Designing a nanobody against phosphinothricin acetyltransferase

The target is phosphinothricin acetyltransferase, a bacterial enzyme that inactivates the herbicide phosphinothricin. The site considered here consists mainly of a helix and the loops and strands near its end.

Target sequence: MPPANFTIRPATPADVPAVLPMVAAICAHHEALDPERFAMLPDVVQRYERWLPQRAADPRSIFLVADSTGHSTPPAIVGFIVGSMERNIPIYRLDEFAYLHDLWVQPDFRRQGVATALLNEAIARFRAIGAKQIRLETALANEHARRVCETCGFRAATIDLIREI

Starting nanobody sequence: QVQLQESGGGLVQAGGSLRLSCAAAGRTDGILAMGWFRQAPGKEREFVGTMFWDRDDPYYADSVKGRFIISRDNAKNTVYLQMNSLKPEDTAVYYCAAVDYNPATGKVTDYWGQGTQVTVSS

Structure prediction before any mutation:
């Protein structure tokens, strides 16, 4: 196997334009998995354009990119992960937990360890700011995402049930 | 493989200031972040603040935000905790912590100092 052709680093606001097409891809992917659950607003990408720079600046957030600069031609952002510290409702002993909002890897860089590297470094950074637990949600139909997360030490915890009315 | 040495603890009057230091020695090339935790008698250890080596903006617990300042000296592999406007509630053993992260394996290792006592008298 060739060595990794990317590095993981904190995102800056300058990275956001390269990330936005990946946001569109995530949204399309989720809509294909479960159209009733994941129907997106028409302006979802514009909403991320405003939100992502805030995540890059927020010390309670972890926003990382996989950067192929110096490793491929042309150099590119080939993946990202974004998450934040969230507060539990005040009935649980655990006050806060880390929540992963999005994880995406460009198709041409799949199966090269990019998703695992993004996830492991996000976990390490959340642990460094005192998180004791990290949570995420993935569509039931998304078996691949579930397997990647299990490789990184996640276990299934809850199931959402849906009824159209 | 990483050793952390704290210094600067002691007794201080309420409203006063104190500066803690933590120097990292050994195999430091895997350190992602260094920071501070504290433990008051009979309580669980709580997070105080963290500095990532690849960022300039520390992260702080709400209870100390605005009063405590974390800084670093990269040449000395040292982080500092400047504690201002100290309150009796800040009395605790303060521990330096380092998070070592190996991106090739995904392994995370925590290193802890021995702790230094800070006592804030009223």

All structures and outcomes here are computed predictions, not measurements. Residues are numbered sequentially along each chain, not by an antibody scheme, and CDR1, CDR2 and CDR3 are the nanobody's binding loops. Each round makes a substitution in the best design so far, initially the starting nanobody.

Problem 1. Evaluate how Y101H, in CDR3, affects this binder compared with the starting design.

Solution. It is predicted to underperform. The tyrosine lies against target helix residues N120, E121 and A124 and hydrogen bonds to the E121 backbone, whereas histidine only grazes E121. Binder L32, R55 and V108 also lose contact with target A124, A56 and R127, respectively. The smaller ring probably covers too little of the helix, so Y101 stays.

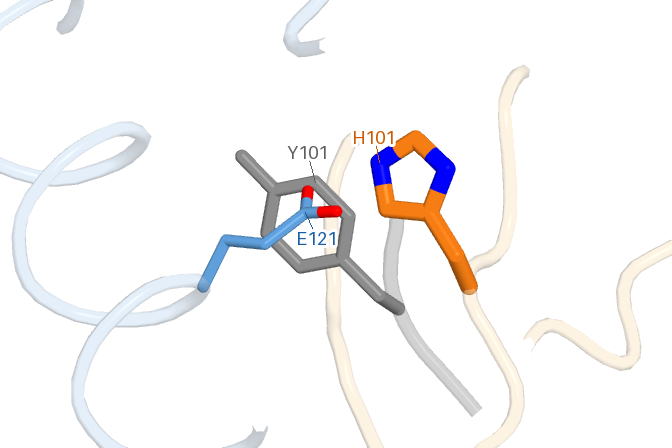
Y101H near target E121, with the old binder laid onto the new pose, the old side chain gray, the new one orange and the target residue blue. Here and below, any dashes link polar atoms that lie close in one sampled model; the text goes by what most predictions agree on, which may be fewer bonds.

Problem 2. Would you expect P58A, in CDR2, to help this binder engage the target?

Solution. No, predicted engagement seems unaffected. Proline and alanine alike only brush target P59, which suggests that the rigid proline ring contributes little here. The binder keeps P58.

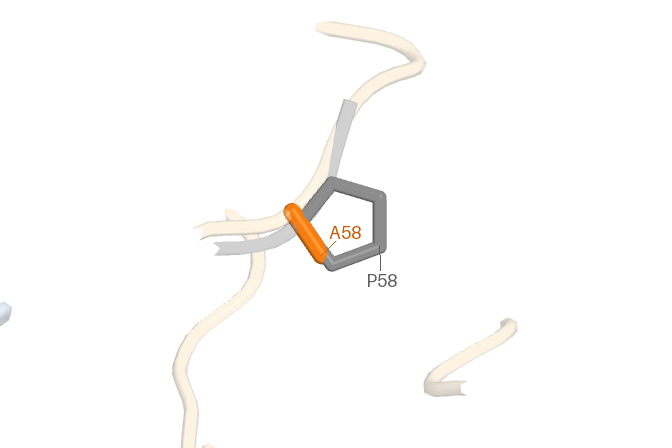
P58A, with no target residue close enough to be drawn.

Problem 3. Is the F52D variant, altered in CDR2, worse at binding than the best design so far?

Solution. Yes, it is predicted to be far worse. The phenylalanine rests on target R125, A128 and I129, while the aspartate variant cannot be placed reliably. Although an acid might pair with R125, losing a broad nonpolar surface probably costs much more. F52 stays.

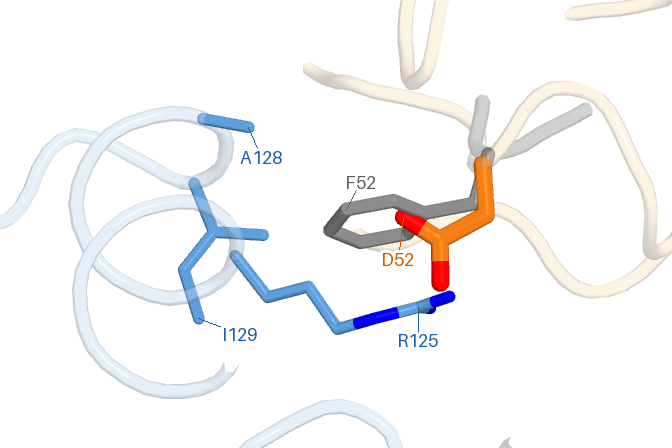
F52D laid onto the earlier design's pose, with target R125, A128 and I129.

Problem 4. Evaluate how F52Q affects this binder compared with the best design so far.

Solution. It is predicted to underperform by a wide margin. The ring's packing against target R125, A128 and I129 is removed, and no dependable arrangement emerges. Since glutamine is neutral, charge alone seems unlikely to explain the previous round. Both results point to the missing aromatic ring, which the design retains.

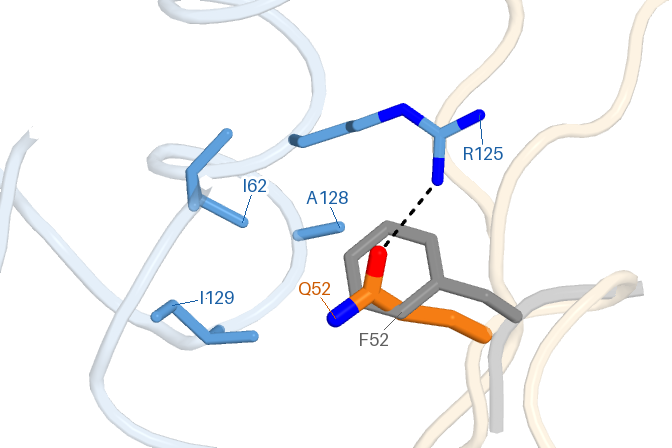
F52Q with target I62, R125, A128 and I129.

Problem 5. Would you expect D57E, in CDR2, to help this binder engage the target?

Solution. No, modelled engagement is about the same. The aspartate hardly reaches target A57, and the longer glutamate finds no lasting partner, suggesting a peripheral position. A salt bridge appears between binder E44 and target R93 without an overall gain, so D57 remains.

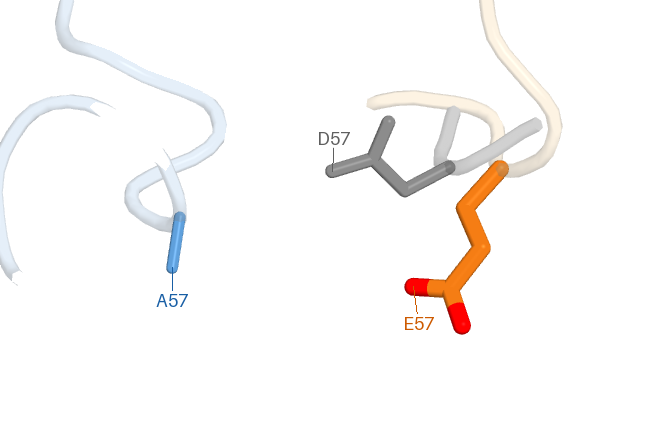
D57E near target A57.

Problem 6. Is the Y59E variant, altered in CDR2, worse at binding than the best design so far?

Solution. Yes, predicted binding is much worse. The binder's tyrosine spans target loop residues P59 and R60 and helix residue I129, and hydrogen bonds to R60. With glutamate, the binder's placement becomes uncertain. A charge that complements R60 apparently cannot replace a ring that bridges loop and helix. Y59 is kept.

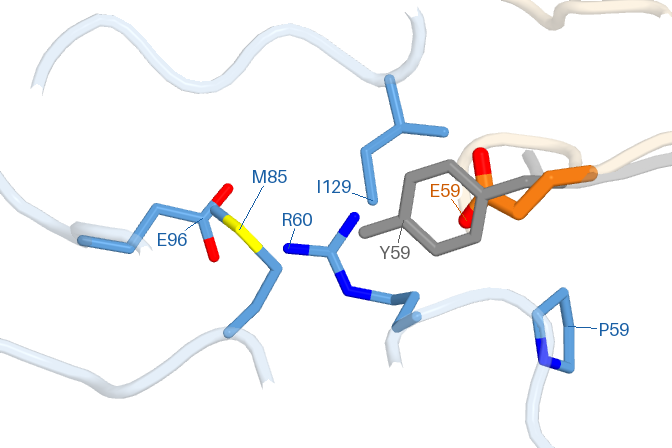
Y59E with target P59, R60, M85, E96 and I129.

Problem 7. Evaluate how T50Y, in CDR2, affects this binder compared with the best design so far.

Solution. It is expected to fall far short. Threonine fits against target A128 and I129 and hydrogen bonds to the A128 backbone, while the tyrosine variant yields no trustworthy complex. The likely cause is crowding, with a bulky ring forced into a space suited to a short hydroxyl-bearing side chain. T50 stays.

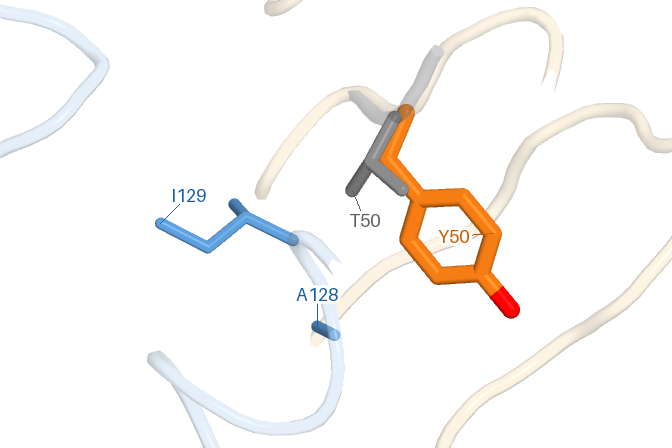
T50Y with target A128 and I129.

Problem 8. Would you expect Y101N to help this binder engage the target?

Solution. No, it is predicted to hinder engagement. Asparagine hydrogen bonds to target E121 but gives up the tyrosine's backbone bond and its packing along N120, E121 and A124. Binder L32 gains contact with target E121, and binder V99 with target A124, but these apparently do not compensate. Y101 is retained.

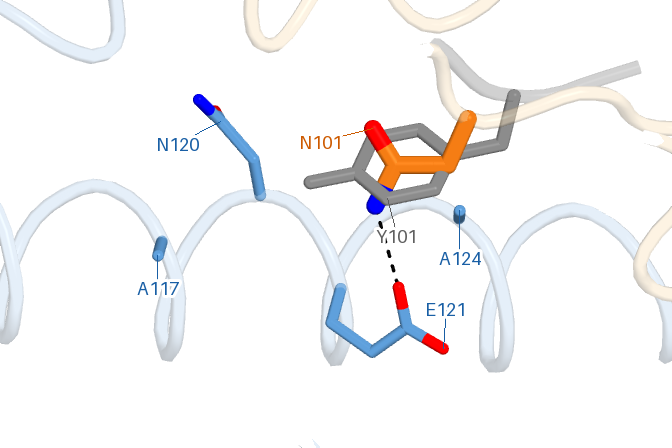
Y101N with target A117, N120, E121 and A124.

Problem 9. Is the R55M variant, altered in CDR2, worse at binding than the best design so far?

Solution. No, they are predicted to be comparable. Arginine hydrogen bonds to the backbone of target A56, whereas methionine leans on target P10. A nonpolar contact seems to replace a polar one at little net cost. With no gain, R55 stays.

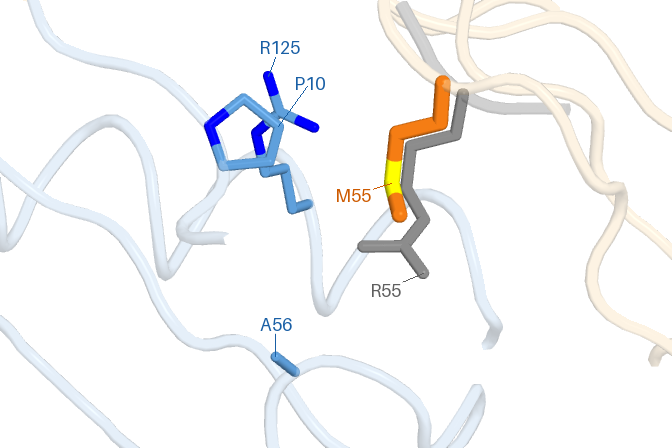
R55M with target P10, A56 and R125.

Problem 10. Evaluate how R55L affects this binder compared with the best design so far.

Solution. It is predicted to roughly match that design. Leucine also trades the hydrogen bond to target A56 for packing against target P10, suggesting that this position does not need a positive charge. The substitution is not carried forward.

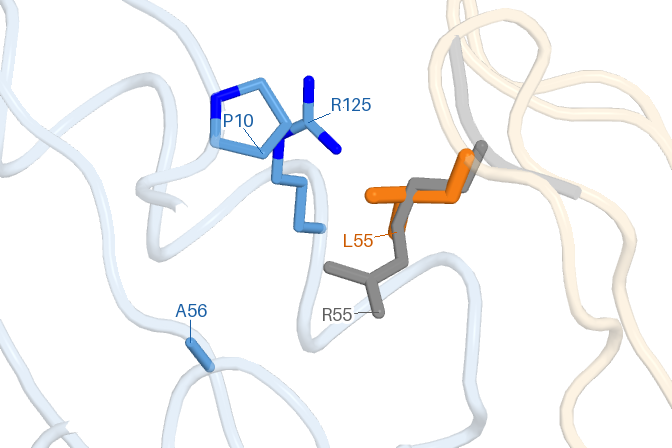
R55L with target P10, A56 and R125.

Problem 11. Would you expect R55E to help this binder engage the target?

Solution. No, it is expected to hinder engagement severely. The variant has no reliable placement, so its contacts cannot show why. Glutamate can neither donate arginine's hydrogen bond to target A56 nor offer target P10 a leucine-like surface. It may also add repulsion, since neighboring binder D54 already lies near target E121. R55 remains.

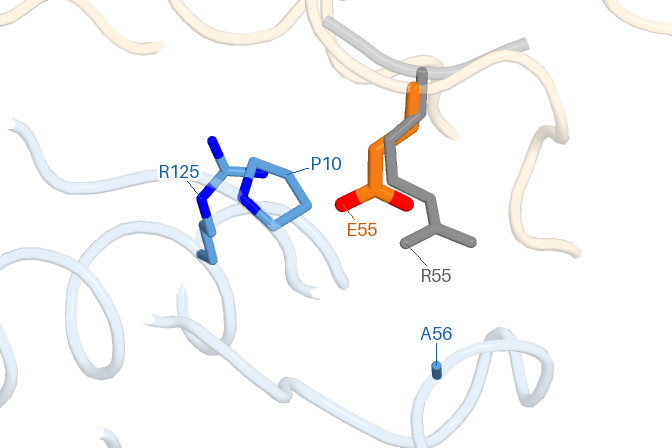
R55E laid onto the earlier design's pose, with target P10, A56 and R125.

Problem 12. Is the V108S variant, altered in CDR3, worse at binding than the best design so far?

Solution. No, it is predicted to be better. Valine sits against target A124 and R127, while serine exchanges that packing for a hydrogen bond to R127. A small hydroxyl group may suit the arginine's charged end better than valine's methyl groups do. V108S is carried forward in the new best design so far.

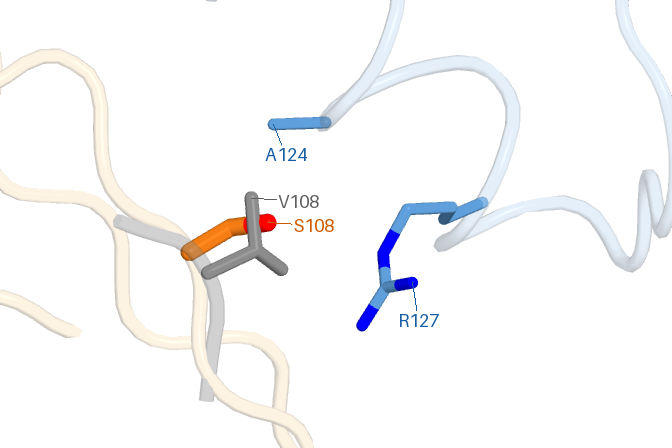
V108S with target A124 and R127.

Problem 13. Evaluate how Y101N affects this binder compared with the best design so far, which now carries V108S.

Solution. It is again predicted to underperform. Asparagine hydrogen bonds to target E121 but lacks the tyrosine's packing along N120, E121 and A124. Even the end of the like-charge approach between binder D54 and target E121 does not offset this. The ring appears useful with either residue at binder position 108, and Y101 stays.

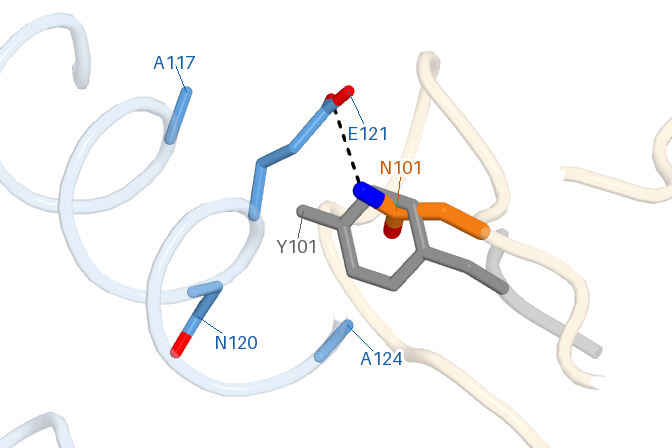
Y101N with target A117, N120, E121 and A124.

Problem 14. Would you expect F52Y to help this binder engage the target?

Solution. No, modelled engagement is worse. Tyrosine preserves the ring's contacts with target R125, A128 and I129 and adds a hydrogen bond to the R125 backbone, so the contacts do not explain the decline. Burying a hydroxyl here may cost more than the bond returns. F52 is kept.

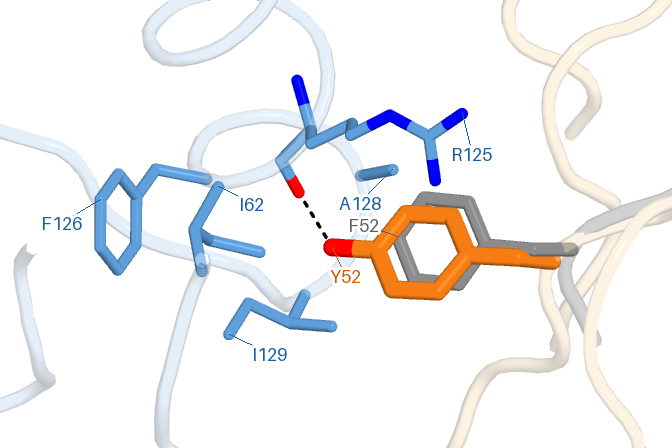
F52Y with target I62, R125, F126, A128 and I129.

Problem 15. Is the G30S variant, altered in CDR1, worse at binding than the best design so far?

Solution. No, their predicted binding is comparable. Neither glycine nor serine makes persistent contact with the target, so the added hydroxyl presumably has nothing there to engage. G30 remains.

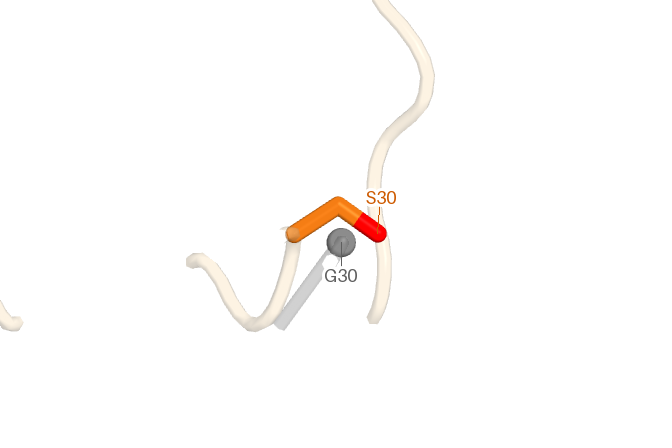
G30S, with no target residue near enough to be drawn.

Problem 16. Evaluate how V99F, in CDR3, affects this binder compared with the best design so far.

Solution. It is predicted to outperform that design. Both side chains rest on target A128, so the gain involves no new partner for this position, though the larger ring may cover the alanine more fully. It comes despite binder D62 now lying near the similarly charged target E96. V99F is carried forward.

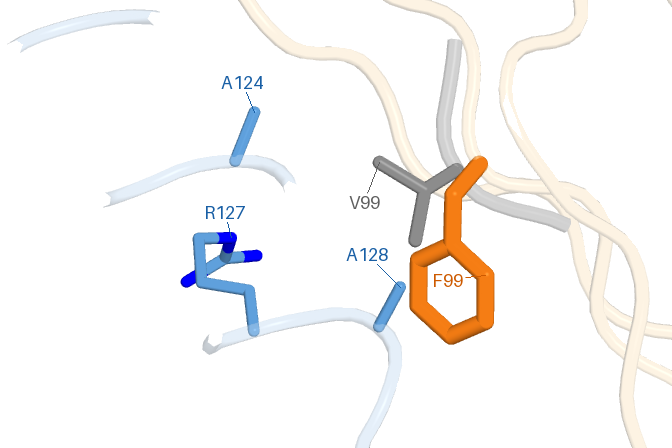
V99F with target A124, R127 and A128.

The best design overall is V99F/V108S. It is predicted to be far better than the starting nanobody, although confidence in its modelled interface is moderate.

Final nanobody sequence: QVQLQESGGGLVQAGGSLRLSCAAAGRTDGILAMGWFRQAPGKEREFVGTMFWDRDDPYYADSVKGRFIISRDNAKNTVYLQMNSLKPEDTAVYYCAAFDYNPATGKSTDYWGQGTQVTVSS

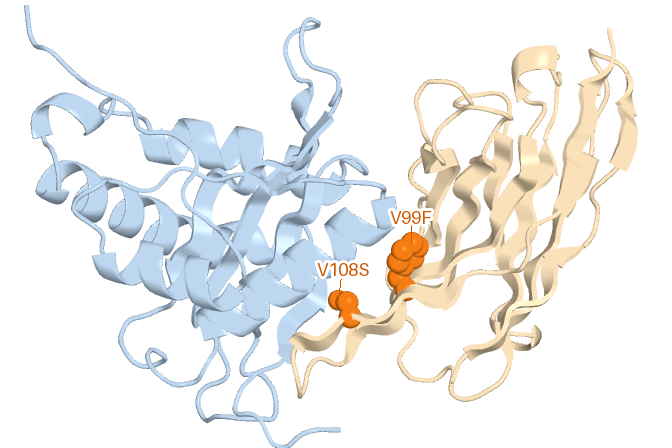
The whole final complex, with the target pale blue, the binder pale orange and the V99F/V108S side chains as orange spheres.

The predictions favor a binder that covers the target helix from N120 to I129, and the adjacent P59 and R60, with aromatic side chains. On the binder, that means phenylalanine at 52 and 99 and tyrosine at 59 and 101. Small hydroxyl-bearing residues complement them, with threonine at 50 and serine at 108, although the serine's hydrogen bond to target R127 is not evident in the final model.

Around this core, binder E44, D54, D62 and D110 form modelled salt bridges with target K132, R125, R87 and R127, respectively, while binder L32, F37 and F47 add packing. No round tests these positions. Binder positions 30, 57 and 58 tolerate the substitutions tried, and 55 accepts arginine, methionine or leucine.

The predictions argue against smaller polar replacements for the binder's rings at 52, 59 and 101, against tyrosine at 50 or 52, and against glutamate at 55. Despite the site's many arginines, each acid introduced at binder position 52, 55 or 59 is predicted to weaken binding greatly, so a close fit appears to count for more than added opposite charge.